Researcher: The target is an I66 family serine proteinase inhibitor from Streptomyces.

Target sequence: MTTAAGTDRRTLLRTGVAGLAALAAGAVLTPSAQAADGDRELPMSPLTLWLRGAPAFVRDGLLFTDLIGDQRPEQWVLTAQPQHGPDTFTIELASRTGAGLVVPEDEGEPVGVRPLIVLPTYPPRFPPNELFRITPVDPGSRAYLVTSALTDGPPRHLARARVEDMSLRPKPVFARTGEAEPVEIRFA

Starting minibinder: SPEVRRILREIFRRFDALYDRLPRALAEYADDPLGRFLAERVSQFHDIMQRLKAAFRAGRSPSLEQILFAAARYLYKLEYIATYGLRQLRRAR

This is the structural model for those sequences.
């Protein structure tokens, strides 16, 4: 069985256990303050995501938008991950703690929904394809840019395809390059 | 591994210490939908942690490493509610 390229399991475990050893020794390891000067604290309330006026929902572990209103909009919860930088979040299912949005390697594939991979550290660390920068388009707007934290190429944003067929079937959501598409986030 | 077991017991202890206080603190916000939502999440995290403790005592699947990863994650989630969740509730008043 071949391990993941670049880092073996024993090295990752040692790094994670060393970070957790400080916790065991009685160190106070509270989550970092979410806001530095200038950051906005996003609500922890359940939310829905809307792209081009259509609410997002999950089908077969993939993210789609509902064009005709016959699907219940999926509810999500944002968890700030300041250990990964400002305005950085996981986007997790409200109905299933620990599962959330995952950006696929191939931008031609829809954004996935699955249990998130977490490294055994404290605070927890996540692969960049499970992390999103979420910034408002304008101050006070409900419209946000939702950008993958992946850095190995041009920025990839949550968006519907540039060209979609004319049917009213659900449309997949991608993490695609190019001009960012606003995502309306509606908090409960 | 004796070291991993020690770390797990400390994670369980810290979780339990928070859980002794956090549901009561959240109950003060039962009139706020966020307060009720966070109380439900705290209950869910407690249920998960109880299953992790049971698996730890049984010595079976999941592995000790898997238990450690999950336990650390849910301790963080509880601490996140205890700090930022309560802060958001207080600010809303």
């Amino acid at each position: 069985m071949t391990t993941a390229a670049g880092t073996d399991r024993r090295t990752l475990l040692r790094t994670g256990v060393a970070g957790l050893a400080a916790l065991a020794a009685g160190a106070v390891l509270t989550p970092s303050a979410q806001a530095a000067d200038g950051d906005r604290e996003l609500p922890m309330s359940p939310l829905t995501l809307w792209l081009r006026g259509a609410p997002a929902f999950v089908r077969d572990g993939l993210l789609f938008t509902d064009l005709i209103g016959d699907q219940r909009p999926e509810q999500w919860v944002l968890t700030a991950q300041p250990q990964h930088g400002p305005d950085t979040f996981t986007i997790e299912l409200a109905s299933r703690t620990g599962a959330g949005l995952v950006v696929p390697e191939d931008e031609g594939e829809p954004v996935g929904v699955r249990p998130l991979i977490v490294l055994p550290t404290y605070p927890p660390r996540f692969p960049p394809n499970e992390l999103f920068r979420i910034t408002p388009v304008d101050p006070g707007s409900r419209a946000y840019l939702v950008t993958s934290a992946l850095t190995d190429g041009p920025p990839r944003h949550l968006a519907r395809a540039r060209v979609e067929d004319m049917s009213l079937r659900p449309k997949p959501v991608f993490a695609r390059t190019g001009e960012a598409e606003p995502v309306e986030i509606r908090f409960a | 591994s004796p070291e991993v077991r020690r770390i797990l017991r400390e994670i369980f202890r810290r979780f339990d210490a928070l859980y002794d206080r956090l549901p009561r603190a959240l109950a003060e916000y039962a009139d706020d939908p966020l307060g009720r939502f966070l109380a439900e999440r705290v209950s869910q995290f407690h249920d998960i942690m109880q299953r992790l403790k049971a698996a730890f005592r049984a010595g079976r699947s999941p592995s000790l490493e898997q238990i450690l990863f999950a336990a650390a994650r849910y301790l963080y989630k509880l601490e996140y509610i205890a700090t930022y969740g309560l802060r958001q509730l207080r600010r809303a008043r």

Modeller: All the structures and binding effects we discuss are computed predictions, not measurements.

Researcher: What does Glu79Arg do in the binder's third helix?

Modeller: It gives a poorer predicted binder, so the starting design remains the reference. Glu79 lies against target Tyr122 and hydrogen-bonds to it, whereas arginine only grazes target Leu23, Val28 and Thr30. Binder Leu75 also loses Tyr122, so a looser hold on that ring probably explains the drop.

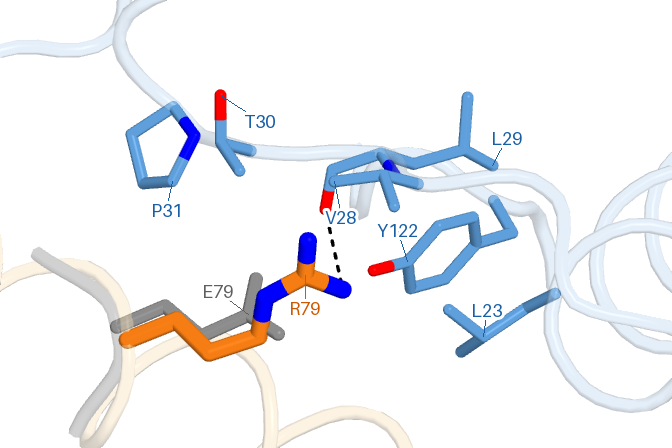
Glu79Arg near target Leu23, Thr30 and Tyr122, with the old side chain gray, the new one orange and target residues blue. Only one of the repeated predictions is pictured each time, with dashes for its possible hydrogen bonds; the description keeps to bonds found in a majority of the models.

Researcher: And Tyr84Ser, further along that helix?

Modeller: Predicted affinity is much higher, and this variant becomes the reference. Tyrosine rests along target Pro31 through Gln34 and hydrogen-bonds to the Pro31 backbone. Serine makes only faint contacts, while binder Leu34 gains target Ser45. The contacts don't explain so large a gain; perhaps the bulky ring is costly to accommodate beside these loops.

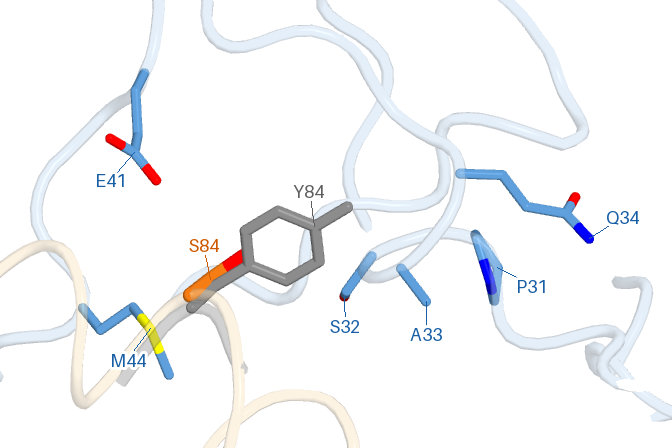
Tyr84Ser beside target Pro31, Ser32, Gln34 and Met44.

Researcher: What about Glu10Tyr in the first helix, with Phe69Met and Tyr80Lys in the third?

Modeller: That variant ranks lower. Tyr10 keeps target Ala24 and adds Leu23, and Met69 keeps target Pro120. Lys80, however, gives up tyrosine's packing on target Met44, Thr79 and Ala80 and its hydrogen bond to the Ala80 backbone. Binder Tyr76 loses its bond there too. Position 80 is the likeliest cause, though it isn't isolated.

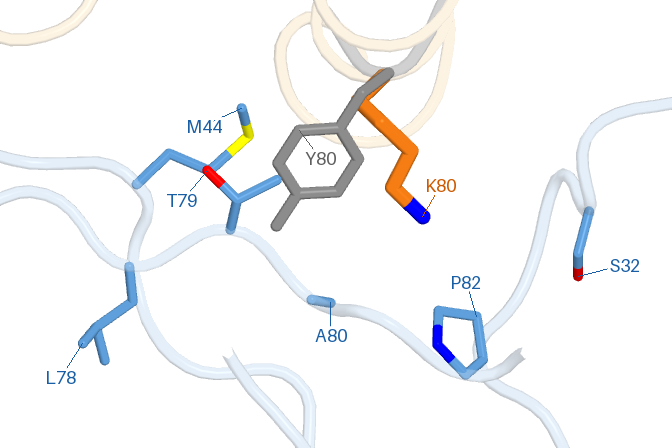
Tyr80Lys near target Met44, Thr79, Ala80 and Pro82.

Researcher: How does Gln88Phe fare, near the end of the third helix?

Modeller: The predicted effect is strongly negative. Glutamine fits against target Glu41, Pro43 and Met44 and hydrogen-bonds to the backbone of Leu42 and Met44. A phenyl ring cannot form those bonds, but the variant has no reliable modelled placement, so its contacts are unknown.

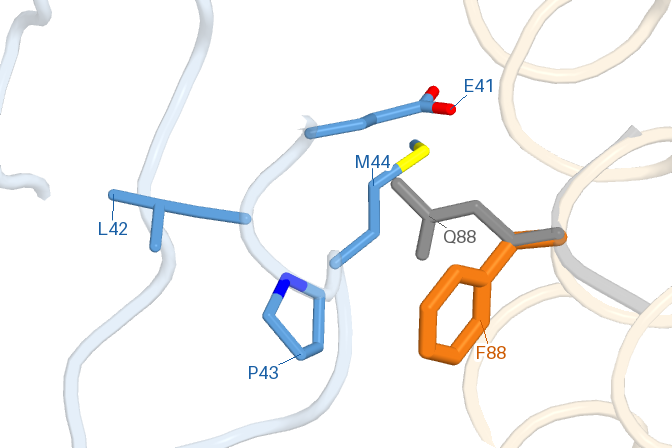
Gln88Phe at the target loop from Glu41 to Met44.

Researcher: And Glu65Val, at that helix's other end?

Modeller: Predicted affinity is essentially unchanged, so the reference keeps Glu65. Glutamate hardly reaches target Leu13, while valine packs against it. This small hydrophobic contact apparently adds little.

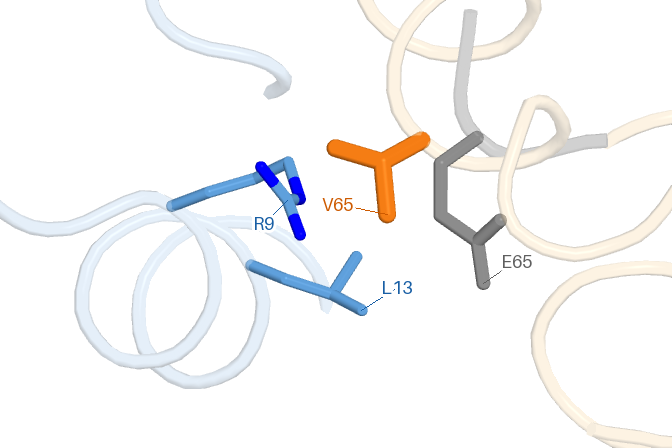
Glu65Val with target Arg9 and Leu13.

Researcher: What happens with Arg73Lys, Tyr76Arg and Lys77Glu, in the middle of the helix?

Modeller: Together they make a much poorer predicted binder. Position 73 trades its salt bridge to target Glu92 and backbone hydrogen bond to Gly98 for packing on Val118, Pro124 and Phe126. Of tyrosine's broad contacts, Arg76 retains only target Pro124. Glu77 replaces another salt bridge to target Glu92 with a nearby like charge. Repulsion and lost aromatic packing could both contribute.

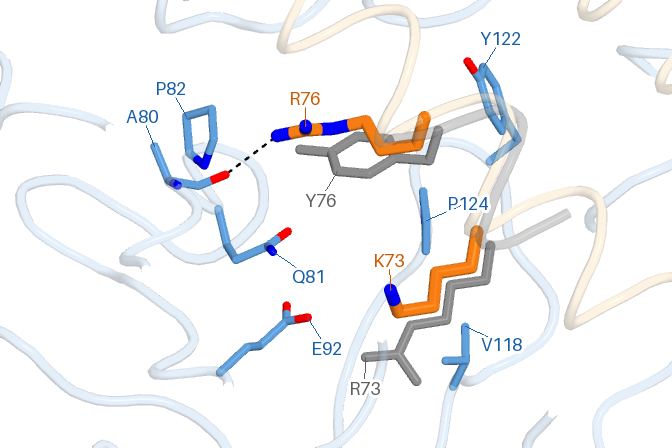
Tyr76Arg and Arg73Lys among target Ala80, Glu92, Val118, Tyr122 and Pro124.

Researcher: What does Tyr76Ile do alone?

Modeller: It ranks far lower. Tyrosine packs against target Pro31, Tyr122, Pro123 and Pro124 while hydrogen-bonding to the Ala80 backbone. Isoleucine keeps just Tyr122 and Pro124, and binder Arg73 loses target Glu92 and Gly98. The site seems to need tyrosine's reach, with a flat ring for the prolines and a polar tip.

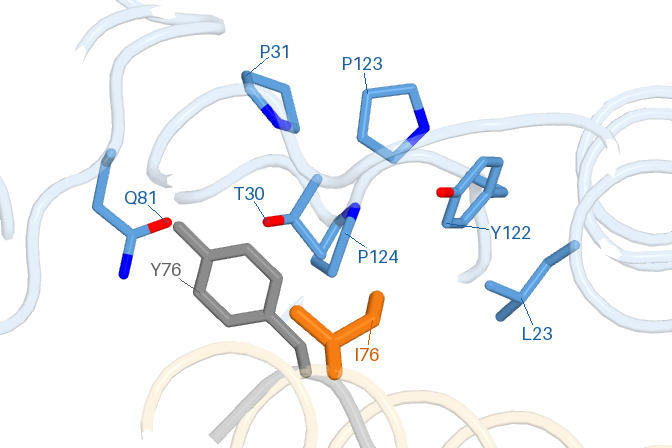
Tyr76Ile beside target Pro31, Tyr122, Pro123 and Pro124.

Researcher: And next door, Lys77Asn?

Modeller: The predicted effect is about neutral, and Lys77 stays. Asparagine loses the salt bridge to target Glu92 and only brushes Thr79, while binder Gln44, Phe45 and Ile48 pick up target Thr97. Either the bridge contributes little or those contacts compensate.

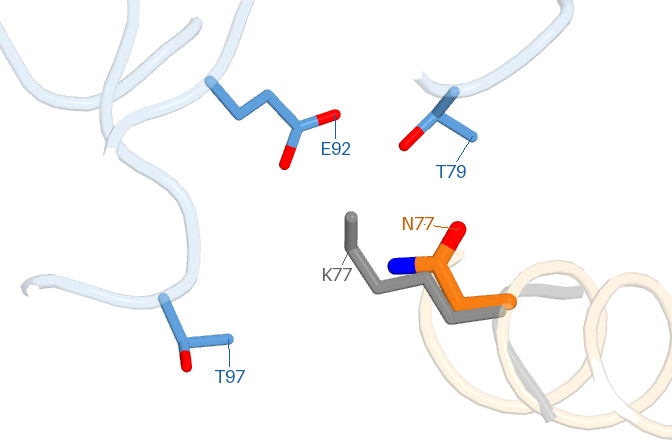
Lys77Asn near target Thr79, Glu92 and Thr97.

Researcher: How about Glu3Lys and Arg14Asn in the first helix, with Phe37Leu in the second?

Modeller: Predicted affinity is far lower, and the binder cannot be placed with confidence. In the reference, Glu3 scarcely meets the target, Arg14 hydrogen-bonds to the backbone of target Leu23 and Ala27, and Phe37 covers target Pro46 and Val77. Shorter side chains might forfeit those contacts, but no single mutation can be blamed.

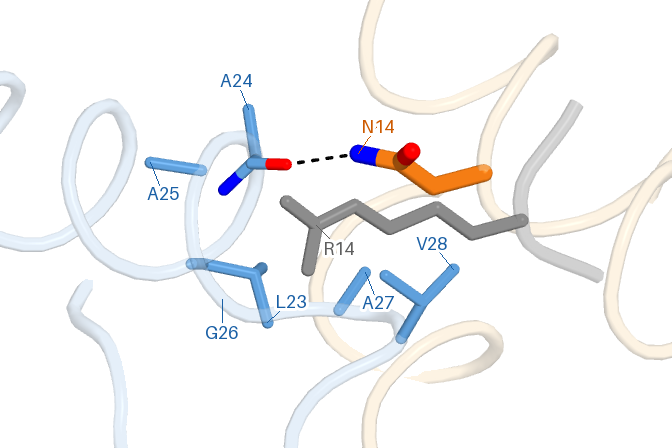
Arg14Asn along target Leu23 through Val28.

Researcher: What comes of Lys77Leu, Tyr80Val and Gly85Tyr, all in the third helix?

Modeller: A much poorer predicted binder, again without a trustworthy pose. The mutations remove the charge that pairs with target Glu92 and the tyrosine that bonds to target Ala80. They also put a large ring where glycine just meets target Met44. Lost contacts and crowding are both plausible.

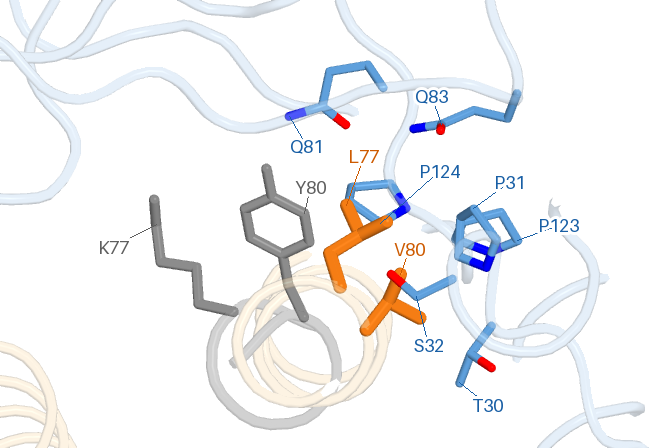
Tyr80Val and Lys77Leu, laid onto the reference's pose, with target Pro31, Gln81, Pro123 and Pro124.

Researcher: And Ile11Val, Leu34Val and Lys77Leu, one in each helix?

Modeller: This variant ranks far lower. Position 11 is marginal either way. Val34 keeps target Ser45 but loses Met44, and Leu77 cannot pair with target Glu92. Binder Arg73 and Leu75 also release target Gly98 and Tyr122, respectively. Since Lys77Asn is tolerated, the missing salt bridge alone is an unlikely explanation.

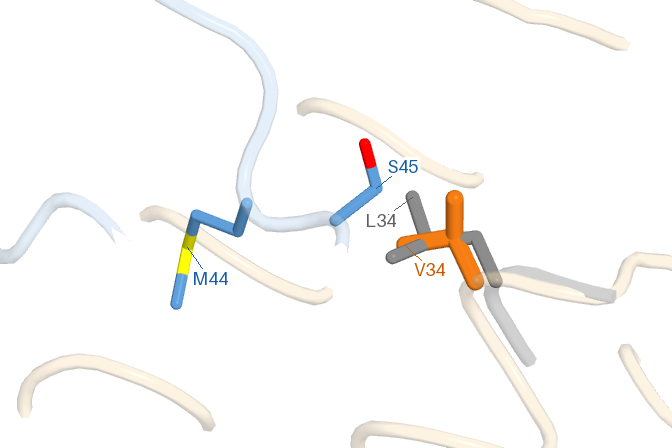
Leu34Val beside target Met44 and Ser45.

Researcher: What does Gln88Glu do?

Modeller: Predicted affinity is much lower. Glutamate keeps target Pro43 and the Met44 backbone bond, but loses the Leu42 bond and the packing on Glu41 and Met44. Although similar in shape, it lacks glutamine's hydrogen-bond donor and brings negative charge toward target Glu41, either of which could matter.

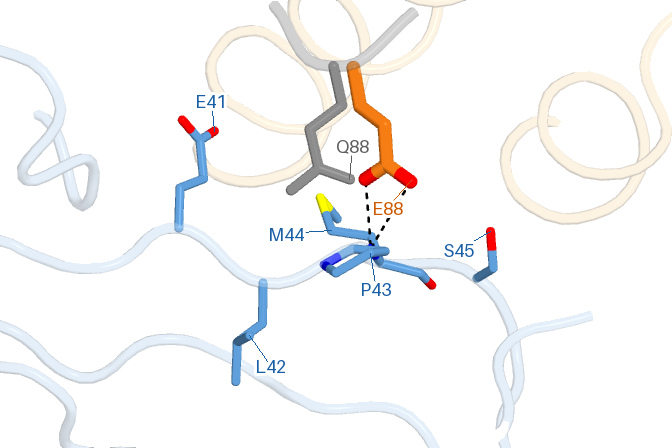
Gln88Glu with target Glu41 through Ser45.

Researcher: And Gln88Ile?

Modeller: Its predicted effect is strongly negative too. Isoleucine still sits against target Glu41 and Met44, but Pro43 and the backbone hydrogen bonds are lost. Hydrophobic packing apparently cannot replace the amide at this loop.

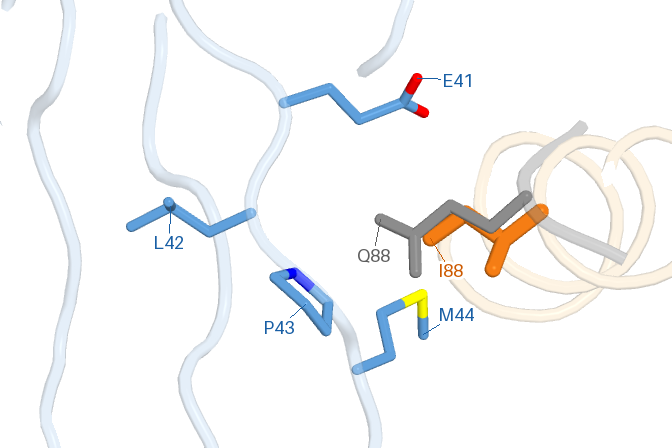
Gln88Ile beside target Glu41, Leu42, Pro43 and Met44.

Researcher: What about Phe37Asn in the second helix, with Ala72Ser and Arg73Phe in the third?

Modeller: That is a better predicted binder, and all three mutations enter the reference. Phe73 gives up arginine's salt bridge and hydrogen bond but lies against target Gly98, Val118 and Phe126, a nonpolar patch suited to a ring. Asn37 keeps target Pro46 and leaves Val77 to binder Arg41, which also bonds to the target Met44 backbone. Ser72, like alanine, makes only light contact. The new packing may help, but the credit belongs to the combination.

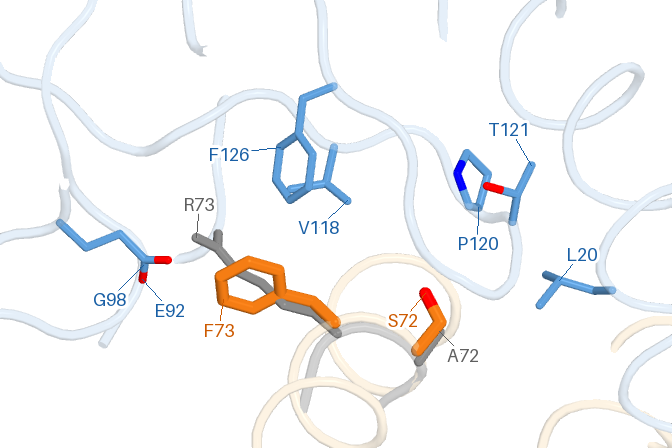
Arg73Phe and Ala72Ser among target Glu92, Gly98, Val118, Thr121 and Phe126.

Researcher: How do Glu10Leu, Lys77Val and Tyr80His fare together?

Modeller: They rank far lower, with no dependable pose. In the reference, Glu10 touches target Ala24, Lys77 bonds to target Thr79 and Glu92, and Tyr80 spans target Met44, Thr79 and Ala80. Histidine may be too short to replace tyrosine, and valine cannot make lysine's polar contacts, but their effects aren't separable.

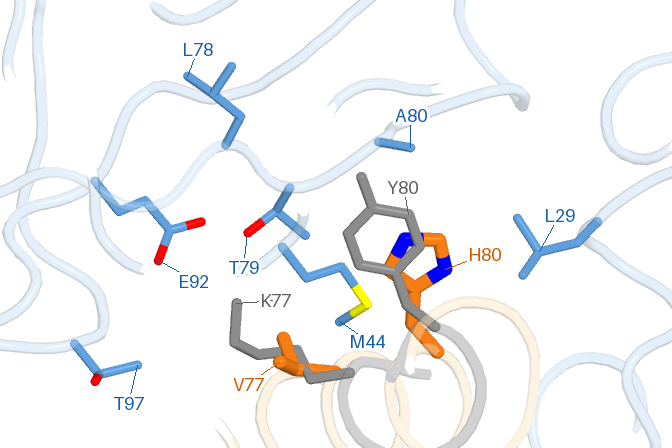
Tyr80His and Lys77Val near target Met44, Thr79, Ala80 and Glu92.

Researcher: And Gln44Thr in the second helix, with Glu79Thr and Gln88Arg?

Modeller: Predicted affinity is far lower. The shorter Thr44 and Thr79 nearly lose touch with target Thr97 and Tyr122, respectively. Arg88 gains a salt bridge to target Glu41 and keeps the Leu42 backbone bond, but loses Pro43 and the Met44 bond. Binder Lys77 and Tyr80 lose hydrogen bonds as well. The new charge pair seems unable to offset all this.

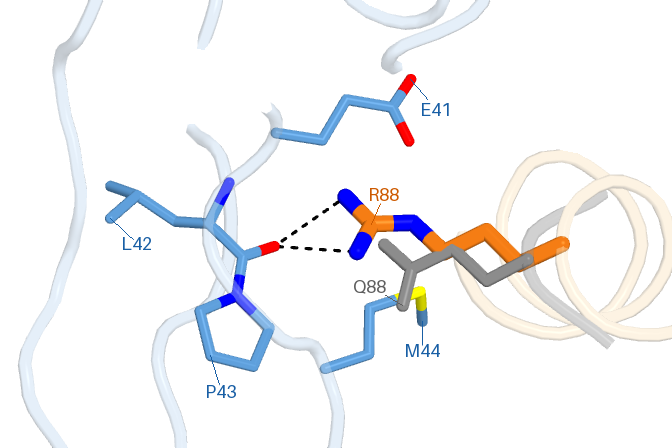
Gln88Arg at target Glu41 through Met44.

Researcher: What does Phe69Ala do, early in the third helix?

Modeller: The predicted effect is positive, and this variant becomes the reference. Phenylalanine only skims target Val118 and Pro120, whereas alanine packs against both as the binder shifts. Binder Ser72 gains packing on target Tyr122, and binder Tyr74 a hydrogen bond to target Thr97, while the first helix loses packing on target Leu23 and Ala24. The smaller side chain probably lets the third helix settle closer.

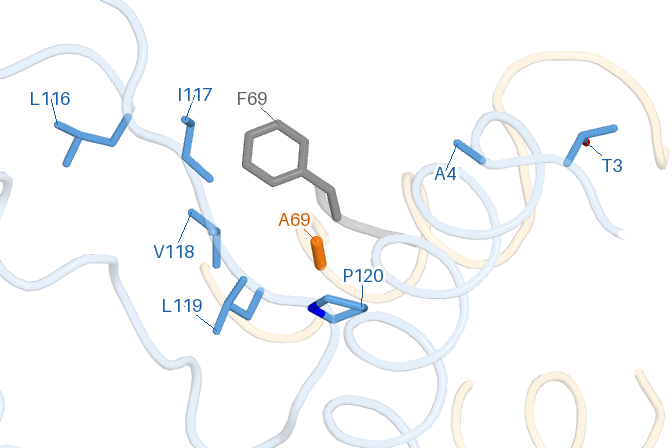
Phe69Ala beside target Val118, Leu119 and Pro120.

Researcher: Which design is best overall?

Modeller: The one carrying Phe37Asn, Phe69Ala, Ala72Ser, Arg73Phe and Tyr84Ser. It ranks far higher than the start, and its interface is confidently predicted.

Its sequence is: SPEVRRILREIFRRFDALYDRLPRALAEYADDPLGRNLAERVSQFHDIMQRLKAAFRAGRSPSLEQILAAASFYLYKLEYIATSGLRQLRRAR

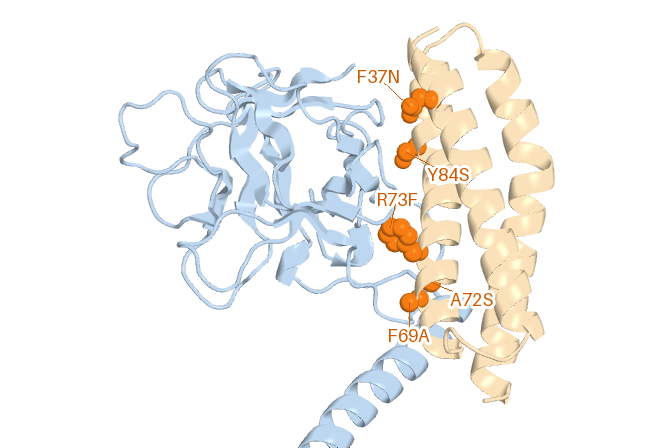
The whole final complex, with the target pale blue, the binder pale orange and side chains that differ from the start as orange spheres.

Researcher: What does this target want from a binder?

Modeller: The predictions favor an interface carried by the third helix, with second-helix support from Leu34, Asn37, Arg41 and Gln44. The clearest preferences are glutamine at 88, bonding to the backbone of target Leu42 and Met44, and tyrosine at 76, linking target Pro123 and Pro124 to the Ala80 backbone. Glutamate at 79 suits target Tyr122. Tyrosine at 80 also looks important, though that evidence comes only from combined mutations. Binder Arg87 and Arg91 pair with target Glu41, but their contribution is untested.

Small side chains are favored at 84 and 69, where serine and alanine beat aromatic rings. Phenylalanine at 73 fits target Val118 and Phe126, at least alongside Asn37 and Ser72. Position 77 accepts lysine or asparagine, while acidic or hydrophobic residues there appear only in combinations that rank far lower. Above all, the predictions argue against replacing the amide at 88, shortening the tyrosine at 76 or restoring the ring at 84.